# Antibody Fv variants against a Streptomyces DUF3499 domain-containing protein

Target (residues written without a prefix): MDRQQILDSRDWEPGICFRHPCKGEVSTAHVETIRPPAGGIQDIRACEECVLAMEEERAAARLRLAEGADRAPHGGS

Starting Fv (H: heavy, L: light, each numbered sequentially): VH: QVQLQQSGPELVRPGVSVKISCKGSGHTFTDYLMHWVRQSHVKSLEWIGVINPERGTTNYNQRFKGKATMTVDKSSSTAYLELARLTSEDSAIYYCSRDGDSLAGPFGYWGQGTTLTVSS VL: DIMLTQSPLSLPVSLGDQASISCRSSQGISQLDPDSTLEWYLQKPGQSPKLLIYKVSDRASGVPDRFSGSGSGTDFILKISRVEAEDLGVYYCFQVYNHRVTFGGGTKLEIK

Co-folded model of the target and the binder:
Amino acid sequence: MDRQQILDSRDWEPGICFRHPCKGEVSTAHVETIRPPAGGIQDIRACEECVLAMEEERAAARLRLAEGADRAPHGGS
Amino acid sequence: QVQLQQSGPELVRPGVSVKISCKGSGHTFTDYLMHWVRQSHVKSLEWIGVINPERGTTNYNQRFKGKATMTVDKSSSTAYLELARLTSEDSAIYYCSRDGDSLAGPFGYWGQGTTLTVSS
Amino acid sequence: DIMLTQSPLSLPVSLGDQASISCRSSQGISQLDPDSTLEWYLQKPGQSPKLLIYKVSDRASGVPDRFSGSGSGTDFILKISRVEAEDLGVYYCFQVYNHRVTFGGGTKLEIK
């Protein structure tokens, strides 16, 4: 995973990180626009740290896609 | 540049098995998952499964368990799909597709396809 | 079982028209879930499918900006702002969820 390439692929604007609201207004990238059942529109944005962490989580999850046999080692462990 | 070169067309009779190959180049073969997908004129695209070439672990679509077997040969950078007990319903184009990493989706690169005709 | 339903099945257009293709999933998708995603592919006659859009809205390398993807939850849309002749073919959405991959049935974009 090339960290700088991931960051360069995003459009960065000032905003509030959804995972780190205590940072206040920082540079953020768009993640998702959702429509909650109560109505309205919510724009989910992430800081650089979270964008990189989310891409690491996606990479790990992708590799797990091919974990077809979840068997204990032979001999009952 | 990433390339996936599949074996040529197969014309076979019902009841036999066939083994289709997919040779990868332009990348480290064992770093990326390999998917198998088929396409028939009756049905659209169907996912067969995915293999991790480094570990040899697999995840099959339940519909293809017992029908399909995915393997790899790391030394030749080649993935294989074996299809057993063929019927005319298995006639389709079979594709290998490599994972595209975090800047693309799980089907980032596709082979040219291998046409399988099972004639009764 | 996850189902992806595309509509329309066939979309006749004139060159220069805007086109919209819908994909509805029986299971909700969120970009906050690292184990799920939704993508769009174009298959031109005689060719392999080619990636257009991944992660719901991100254009793949070399894909013109007249293609845009949007949506959340169960409802997703691919838009083409001005259809060109090279855009004709069959469009597929696909979904990863819970370690399963599902393709939609396809939408044929064709000239009126």

All structures and binding outcomes here are computational predictions, and none has been measured.

## 1. H:Thr57Ile/H:Asn59Phe/L:Asp35Tyr

Against the starting design, H:Thr57Ile/H:Asn59Phe/L:Asp35Tyr is computed to be strongly negative for binding. In CDR-H2, H:Thr57 and H:Asn59 hydrogen-bond to the backbone of target helix residues Ala66 and Leu65, respectively. In CDR-L1, L:Asp35 forms a salt bridge with Arg64. The new side chains cannot reproduce these bonds, a plausible cause, but the variant's pose is too uncertain to interpret.

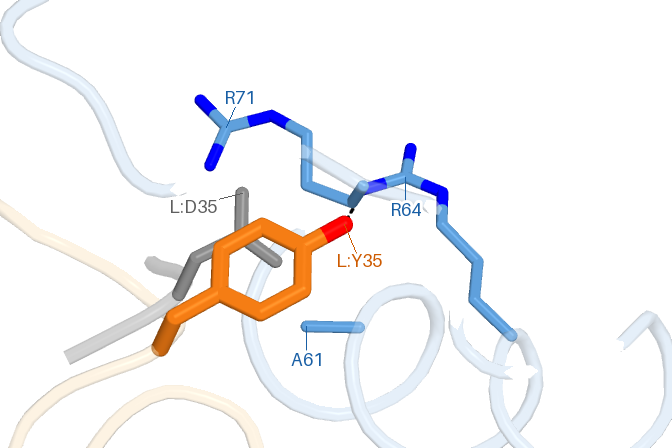
L:Asp35Tyr near Ala61, Arg64 and Arg71, with the old side chain gray, the new one orange and target residues blue. Dashes in these pictures mark polar contacts in a single prediction; the text follows the consensus of the predictions, so the two can differ.

## 2. H:Pro106Ala/L:His99Arg/L:Val101Pro

H:Pro106Ala/L:His99Arg/L:Val101Pro raises predicted binding over the starting design. In CDR-L3, histidine rests against Arg64, whereas the longer arginine also reaches Leu65 and hydrogen-bonds to the backbone of Arg64 and Glu67. L:Pro101 adds nonpolar contact with Leu65, which valine does not reliably make. These gains seem to outweigh losses in CDR-H3, where H:Ala106 only grazes the Arg62 that proline lay against, and H:Ala104 loses its backbone hydrogen bond to that residue. All three mutations carry forward into the best design so far.

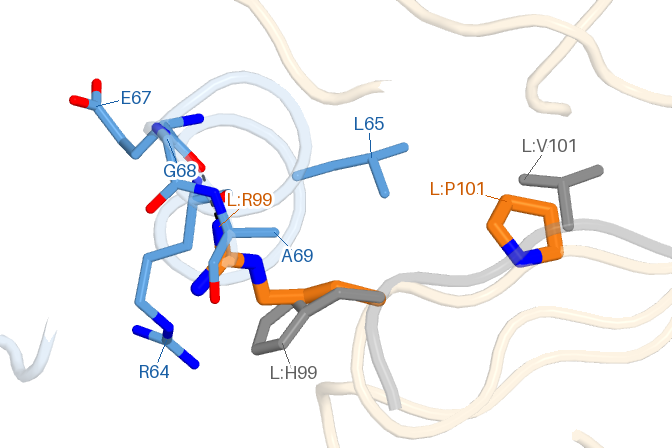
L:His99Arg and L:Val101Pro beside Arg64, Leu65 and Glu67 through Ala69.

## 3. H:Leu33Phe/H:Ser102Tyr/L:Asp58Glu

The variant H:Leu33Phe/H:Ser102Tyr/L:Asp58Glu loses predicted affinity against the best design so far. At H:33 in CDR-H1, phenylalanine keeps Ala66 but trades Arg62 for Leu63, so the rigid ring may fit the helix less well than leucine. H:Tyr102 makes firmer contact with Met1 than serine does, while L:Glu58 loses aspartate's faint contact with Arg10. The variant is dropped.

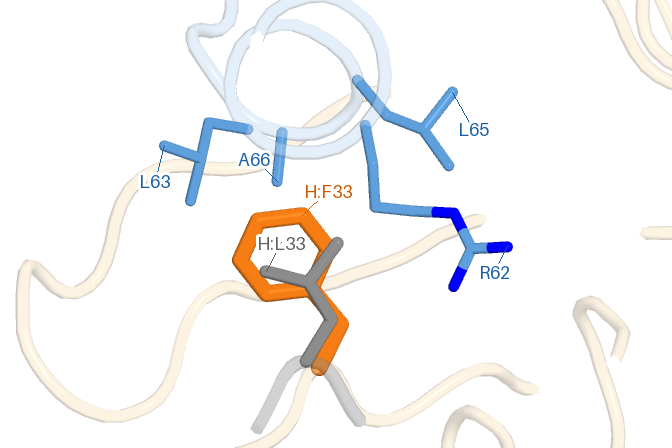
H:Leu33Phe beside Arg62, Leu63, Leu65 and Ala66.

## 4. H:Thr58Ile/H:Asp99Thr/L:Ile29Tyr

The sequence containing H:Thr58Ile/H:Asp99Thr/L:Ile29Tyr is modelled to bind more loosely than the best design so far. H:Asp99 in CDR-H3 forms a salt bridge with Arg62, and neutral threonine gives up that contact altogether, the likeliest cost. H:Ile58 keeps the main-chain hydrogen bond to Ala66 but loses the one to Gly68. L:29 stays marginal, brushing Arg58 instead of Glu32. Nothing carries forward.

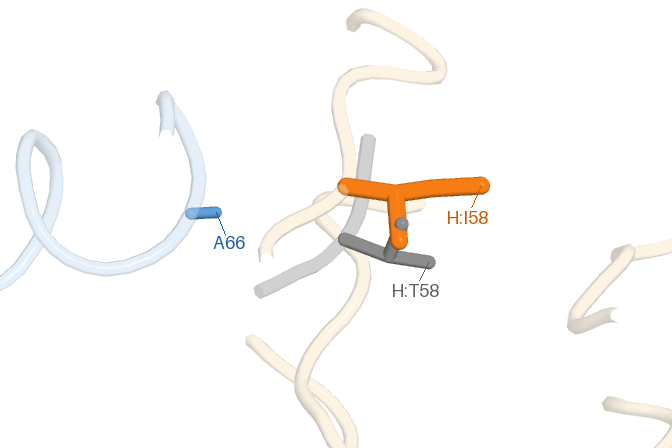
H:Thr58Ile beside Ala66.

## 5. H:Leu33Met/H:Asp99Glu/L:Leu32Val

With H:Leu33Met/H:Asp99Glu/L:Leu32Val in place, the binder is expected to bind about as well as the best design so far. Each mutation preserves its position's chemistry, which probably explains the tolerance. Flexible H:Met33 retains Arg62 and Ala66 and adds Leu63, H:Glu99 keeps the Arg62 salt bridge, and L:Val32 still meets the Phe18 ring. The variant is not adopted.

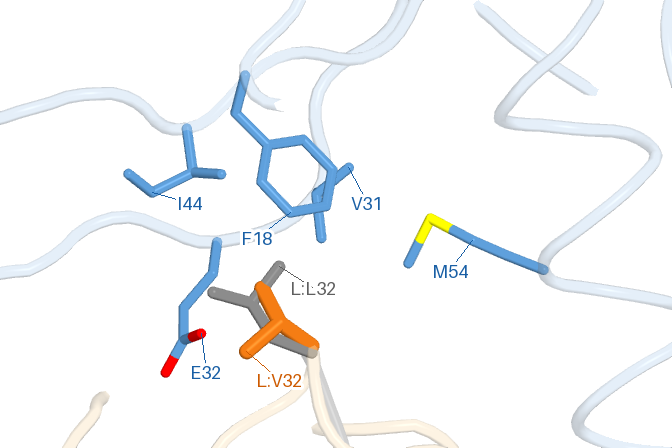
L:Leu32Val with Phe18, Val31, Glu32, Ile44 and Met54.

## 6. H:His35Arg/H:Thr57Val/L:Val96Ile

Computed against the best design so far, H:His35Arg/H:Thr57Val/L:Val96Ile is strongly negative for binding. H:His35 only skims Leu65, and arginine there puts positive charge near Arg62. H:Val57 resembles threonine in shape but lacks the hydroxyl, so it touches Ala66 without the hydrogen bond. Repulsion and the missing bond could both contribute. L:Ile96 improves contact with Leu65, but the set is discarded.

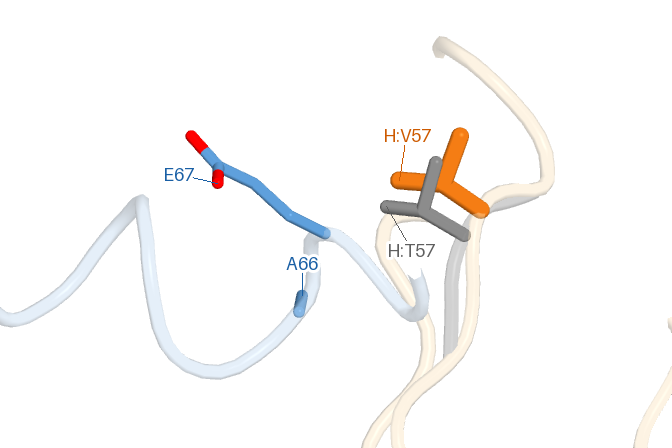
H:Thr57Val beside Ala66 and Glu67.

## 7. H:Leu103Met/H:Gly105Glu/L:Gln31Arg

H:Leu103Met/H:Gly105Glu/L:Gln31Arg lowers predicted binding far below the best design so far. Glutamate at H:105 loses glycine's backbone hydrogen bond to Arg62. However, H:Met103 gains such a bond and lies along Ala59, Arg62 and Leu63, where leucine only brushes Glu55. L:Arg31 keeps the backbone bonds to Glu32 and Arg58 and adds a bond to Val31. Although L:Ser72 also loses its bond to Thr33, the contacts do not explain so large a drop. The variant is set aside.

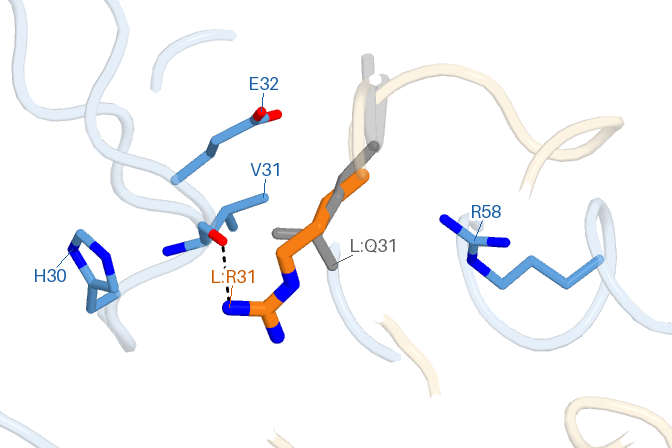
L:Gln31Arg with His30, Val31, Glu32 and Arg58.

## 8. H:Thr58Ile/L:Leu32Glu/L:Asp58Glu

The variant H:Thr58Ile/L:Leu32Glu/L:Asp58Glu shows a predicted affinity loss against the best design so far. L:Glu32 still reaches Phe18, but brings a carboxylate to an aromatic contact and close to the target's own Glu32, probably an unfavorable setting. As before, H:Ile58 loses the Gly68 bond and L:Glu58 loses touch with Arg10. None is kept.

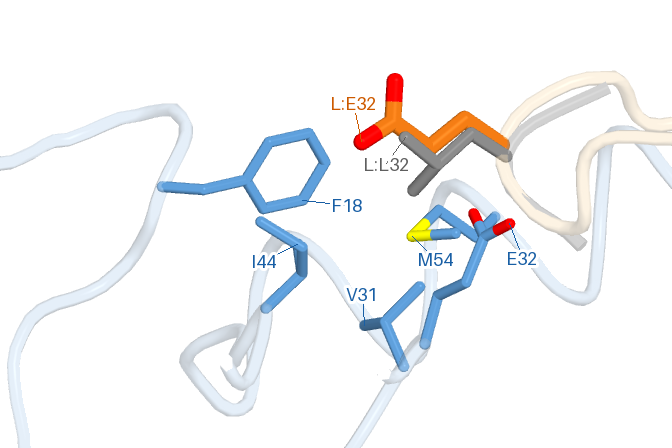
L:Leu32Glu with Phe18, Val31, Glu32, Ile44 and Met54.

## 9. H:Leu103Pro/H:Gly105Arg/L:Ser30Phe

The sequence containing H:Leu103Pro/H:Gly105Arg/L:Ser30Phe is predicted to bind about as tightly as the best design so far. H:Pro103 is as peripheral as leucine. H:Arg105 keeps the backbone bond to Arg62 and lies against Ala59 and Arg62, so this position can hold more than glycine. L:Phe30 exchanges serine's hydrogen bond to Glu32 for packing against it. The trades appear to balance, and the variant is not adopted.

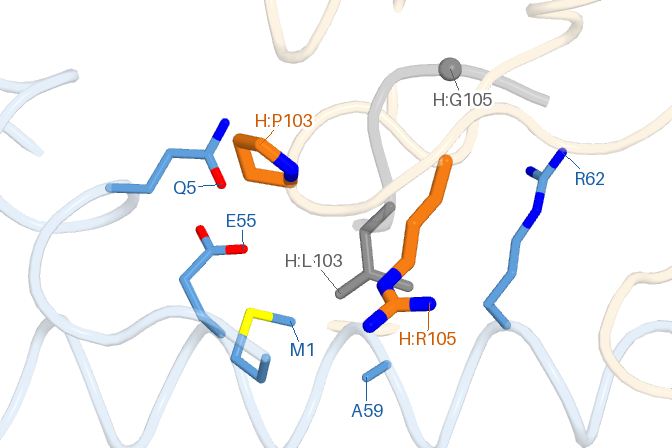
H:Leu103Pro and H:Gly105Arg near Met1, Gln5, Glu55, Ala59 and Arg62, with the old binder overlaid on the new pose.

## 10. H:Leu103Asp/H:Ala106Leu/L:Gln31Leu

With H:Leu103Asp/H:Ala106Leu/L:Gln31Leu in place, expected binding is level with the best design so far. H:Asp103 gains Met1 contact and a salt bridge to Arg10, perhaps offset by the nearby negative charge of Glu55. H:Leu106 reaches Arg62 and Leu65, where alanine hardly engages. L:Leu31 keeps the bonds to Glu32 and Arg58, which use its backbone rather than its side chain. Nothing carries forward.

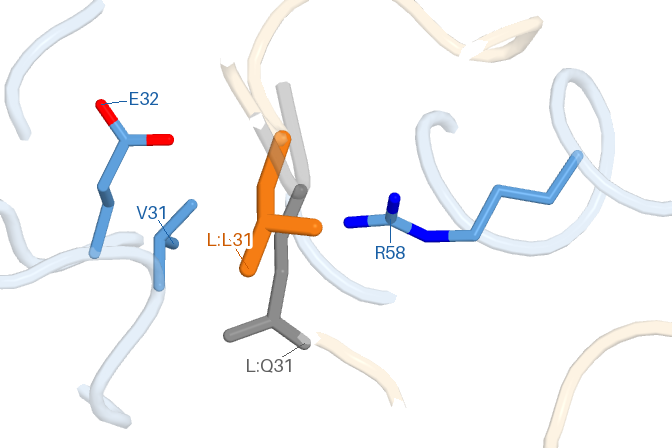
L:Gln31Leu with Val31, Glu32 and Arg58.

## 11. H:Leu103Met/L:Tyr54Ile/L:Lys55Asp

H:Leu103Met/L:Tyr54Ile/L:Lys55Asp is computed to be negative for binding relative to the best design so far. L:Lys55 in CDR-L2 forms a salt bridge with Glu55 despite sitting near Arg10 and Arg58. Aspartate relieves that repulsion and pairs with Arg58, but gives up Glu55, which may matter more. H:Met103 now touches Ile6, and neither residue at framework position L:54 engages the target. The variant is dropped.

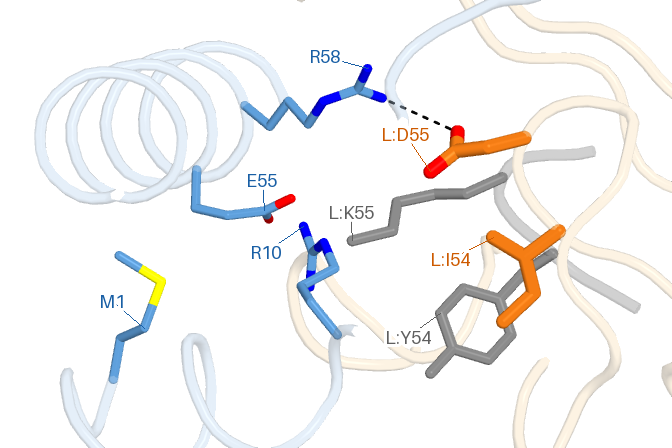
L:Lys55Asp and L:Tyr54Ile near Met1, Arg10, Glu55 and Arg58.

## 12. H:Leu33Gly/L:Ser30Leu/L:Lys55Val

H:Leu33Gly/L:Ser30Leu/L:Lys55Val brings predicted binding down from the best design so far. Glycine removes the side chain resting on Arg62 and Ala66, L:Leu30 loses the Glu32 hydrogen bond, and L:Val55 touches Arg58 but cannot pair with Glu55. The pose shifts and the salt bridge from H:Asp99 to Arg62 breaks. New CDR-H3 backbone bonds to Arg62 apparently do not compensate, and the set is discarded.

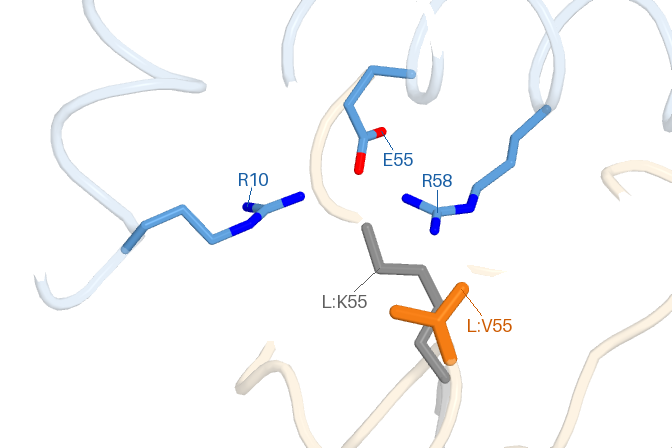
L:Lys55Val with Arg10, Glu55 and Arg58.

## 13. H:Leu33Glu/H:Thr58Glu/L:Lys55Trp

The variant H:Leu33Glu/H:Thr58Glu/L:Lys55Trp shows a large predicted affinity loss against the best design so far. It puts charge at the nonpolar H:33 contact and at H:58, whose backbone binds Ala66 and Gly68, and replaces the partner of Glu55 with a bulky ring. Any of these could be disruptive, but no reliable pose emerges to tell them apart. None is kept.

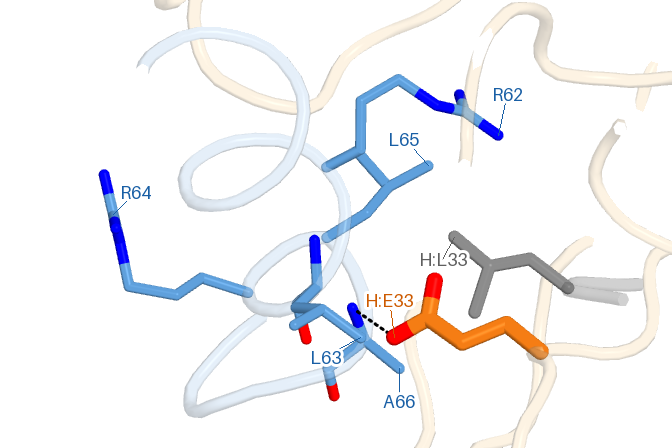
H:Leu33Glu beside Arg62 through Ala66.

## 14. H:Arg55Tyr/L:Ile29Trp/L:Leu32Ile

The sequence containing H:Arg55Tyr/L:Ile29Trp/L:Leu32Ile is modelled to bind more loosely than the best design so far. H:Arg55 in CDR-H2 forms a salt bridge with Glu67, and tyrosine puts nothing in its place. This is the likeliest cause, since L:Trp29 only skims Glu32, as isoleucine does, and L:Ile32 retains Phe18. The variant is set aside.

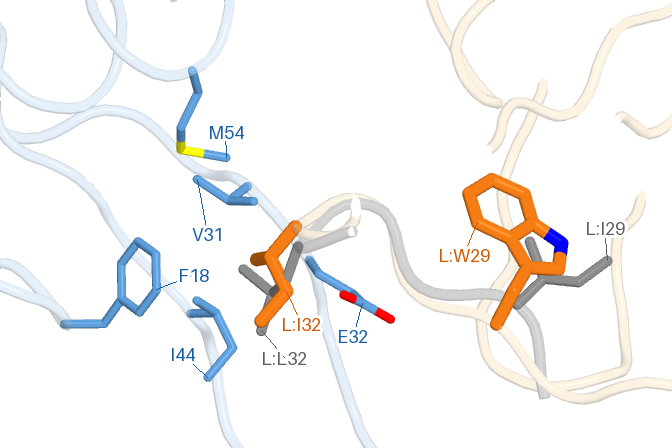
L:Leu32Ile and L:Ile29Trp with Phe18, Val31, Glu32, Ile44 and Met54.

## 15. H:Ser102Met/H:Phe107Leu/H:Gly108Ala

With H:Ser102Met/H:Phe107Leu/H:Gly108Ala in place, the binder is expected to bind better than the best design so far. Serine scarcely reaches Met1, while the longer, nonpolar methionine lies against Met1, Gln5 and Ile6. H:107 and H:108 make no stable target contact before or after, though they may reshape CDR-H3. Elsewhere, H:Leu103 settles against Glu55, H:Leu33 gains Leu65 and H:Asn59 gains Ala66, while L:Lys55 stops resting on Arg58. Broader packing plausibly explains the gain, and all three mutations carry forward.

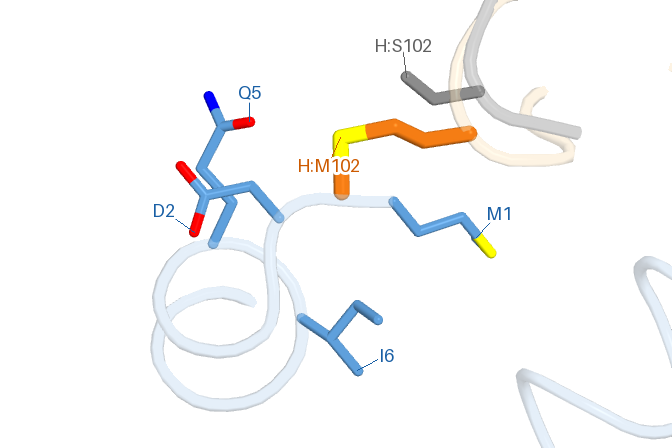
H:Ser102Met with Met1, Asp2, Gln5 and Ile6.

## 16. H:Thr58Asn/H:Gly105Tyr/L:Lys55Leu

Computed against the updated best design so far, H:Thr58Asn/H:Gly105Tyr/L:Lys55Leu is negative for binding. H:Asn58 preserves the main-chain bond to Ala66. H:Tyr105 covers Arg58, Ala59 and Arg62, where glycine makes little contact, but H:Leu103 loses Glu55 and Arg58, possibly through crowding, and H:Leu33 loses Leu65. L:Leu55 touches Arg58 and forfeits the Glu55 salt bridge, another likely cost. The variant is dropped.

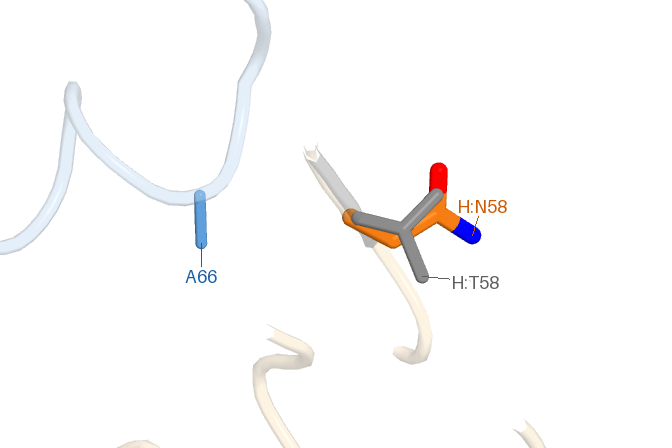
H:Thr58Asn beside Ala66.

## 17. H:Leu33Val/H:Leu103Pro/L:Glu39Met

H:Leu33Val/H:Leu103Pro/L:Glu39Met takes predicted binding far below the best design so far. The shorter H:Val33 touches Leu63 in place of Arg62, Leu65 and Ala66. H:Pro103 retains Met1 and Glu55 but loses Arg58, Ala59 and Arg62. Proline is tolerated in variant 9, where leucine is peripheral, so it may cost more now that leucine is well engaged. L:Met39 loses glutamate's faint contact with Arg62. Nothing carries forward.

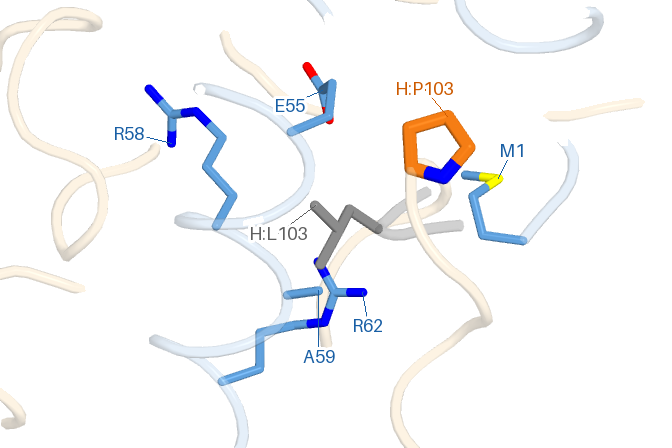
H:Leu103Pro with Met1, Glu55, Arg58, Ala59 and Arg62.

## The best design

The best design overall is variant 15, which carries H:Ser102Met/H:Pro106Ala/H:Phe107Leu/H:Gly108Ala/L:His99Arg/L:Val101Pro. Its predicted binding is far better than the starting design's, with moderate confidence in the modelled interface.

Final sequence: VH: QVQLQQSGPELVRPGVSVKISCKGSGHTFTDYLMHWVRQSHVKSLEWIGVINPERGTTNYNQRFKGKATMTVDKSSSTAYLELARLTSEDSAIYYCSRDGDMLAGALAYWGQGTTLTVSS VL: DIMLTQSPLSLPVSLGDQASISCRSSQGISQLDPDSTLEWYLQKPGQSPKLLIYKVSDRASGVPDRFSGSGSGTDFILKISRVEAEDLGVYYCFQVYNRRPTFGGGTKLEIK

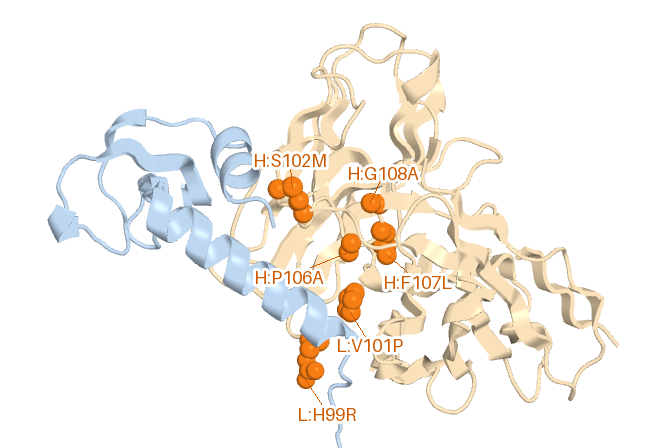
The whole final complex, with the target pale blue, the binder pale orange and side chains that differ from the start as orange spheres.

## What this target wants from a binder

Every variant changes several residues together, so preferences at single positions are inferences. The predictions favor nonpolar coverage of the target helix from Glu55 to Ala66. That means leucine or methionine at H:33, H:Leu103 along Glu55 to Arg62, H:Val50 against Leu65 and Ala66, and L:Pro101 and the long L:Arg99 side chain against Leu65. They also favor extending to the target's N-terminus with H:Met102 and keeping an aliphatic L:32 against Phe18.

Around this packing, the predictions favor keeping specific polar partners: an acid at H:99 for Arg62, L:Lys55 for Glu55, L:Asp35 for Arg64, and H:Thr57 and H:Asn59 for the backbone of Ala66 and Leu65. H:Arg55 is also worth retaining, although its Glu67 salt bridge is not evident in the final model. L:31 binds through its backbone and tolerates leucine. H:58 also uses its backbone, yet every variant replacing its threonine fares worse.

The predictions disfavor small, aromatic or charged residues at H:33, loss of the H:57 hydroxyl, replacement of L:Lys55, and like charges at H:35 near Arg62 or at L:32 near Glu32. New contacts alone are a poor guide, since several variants add them and still lose predicted affinity.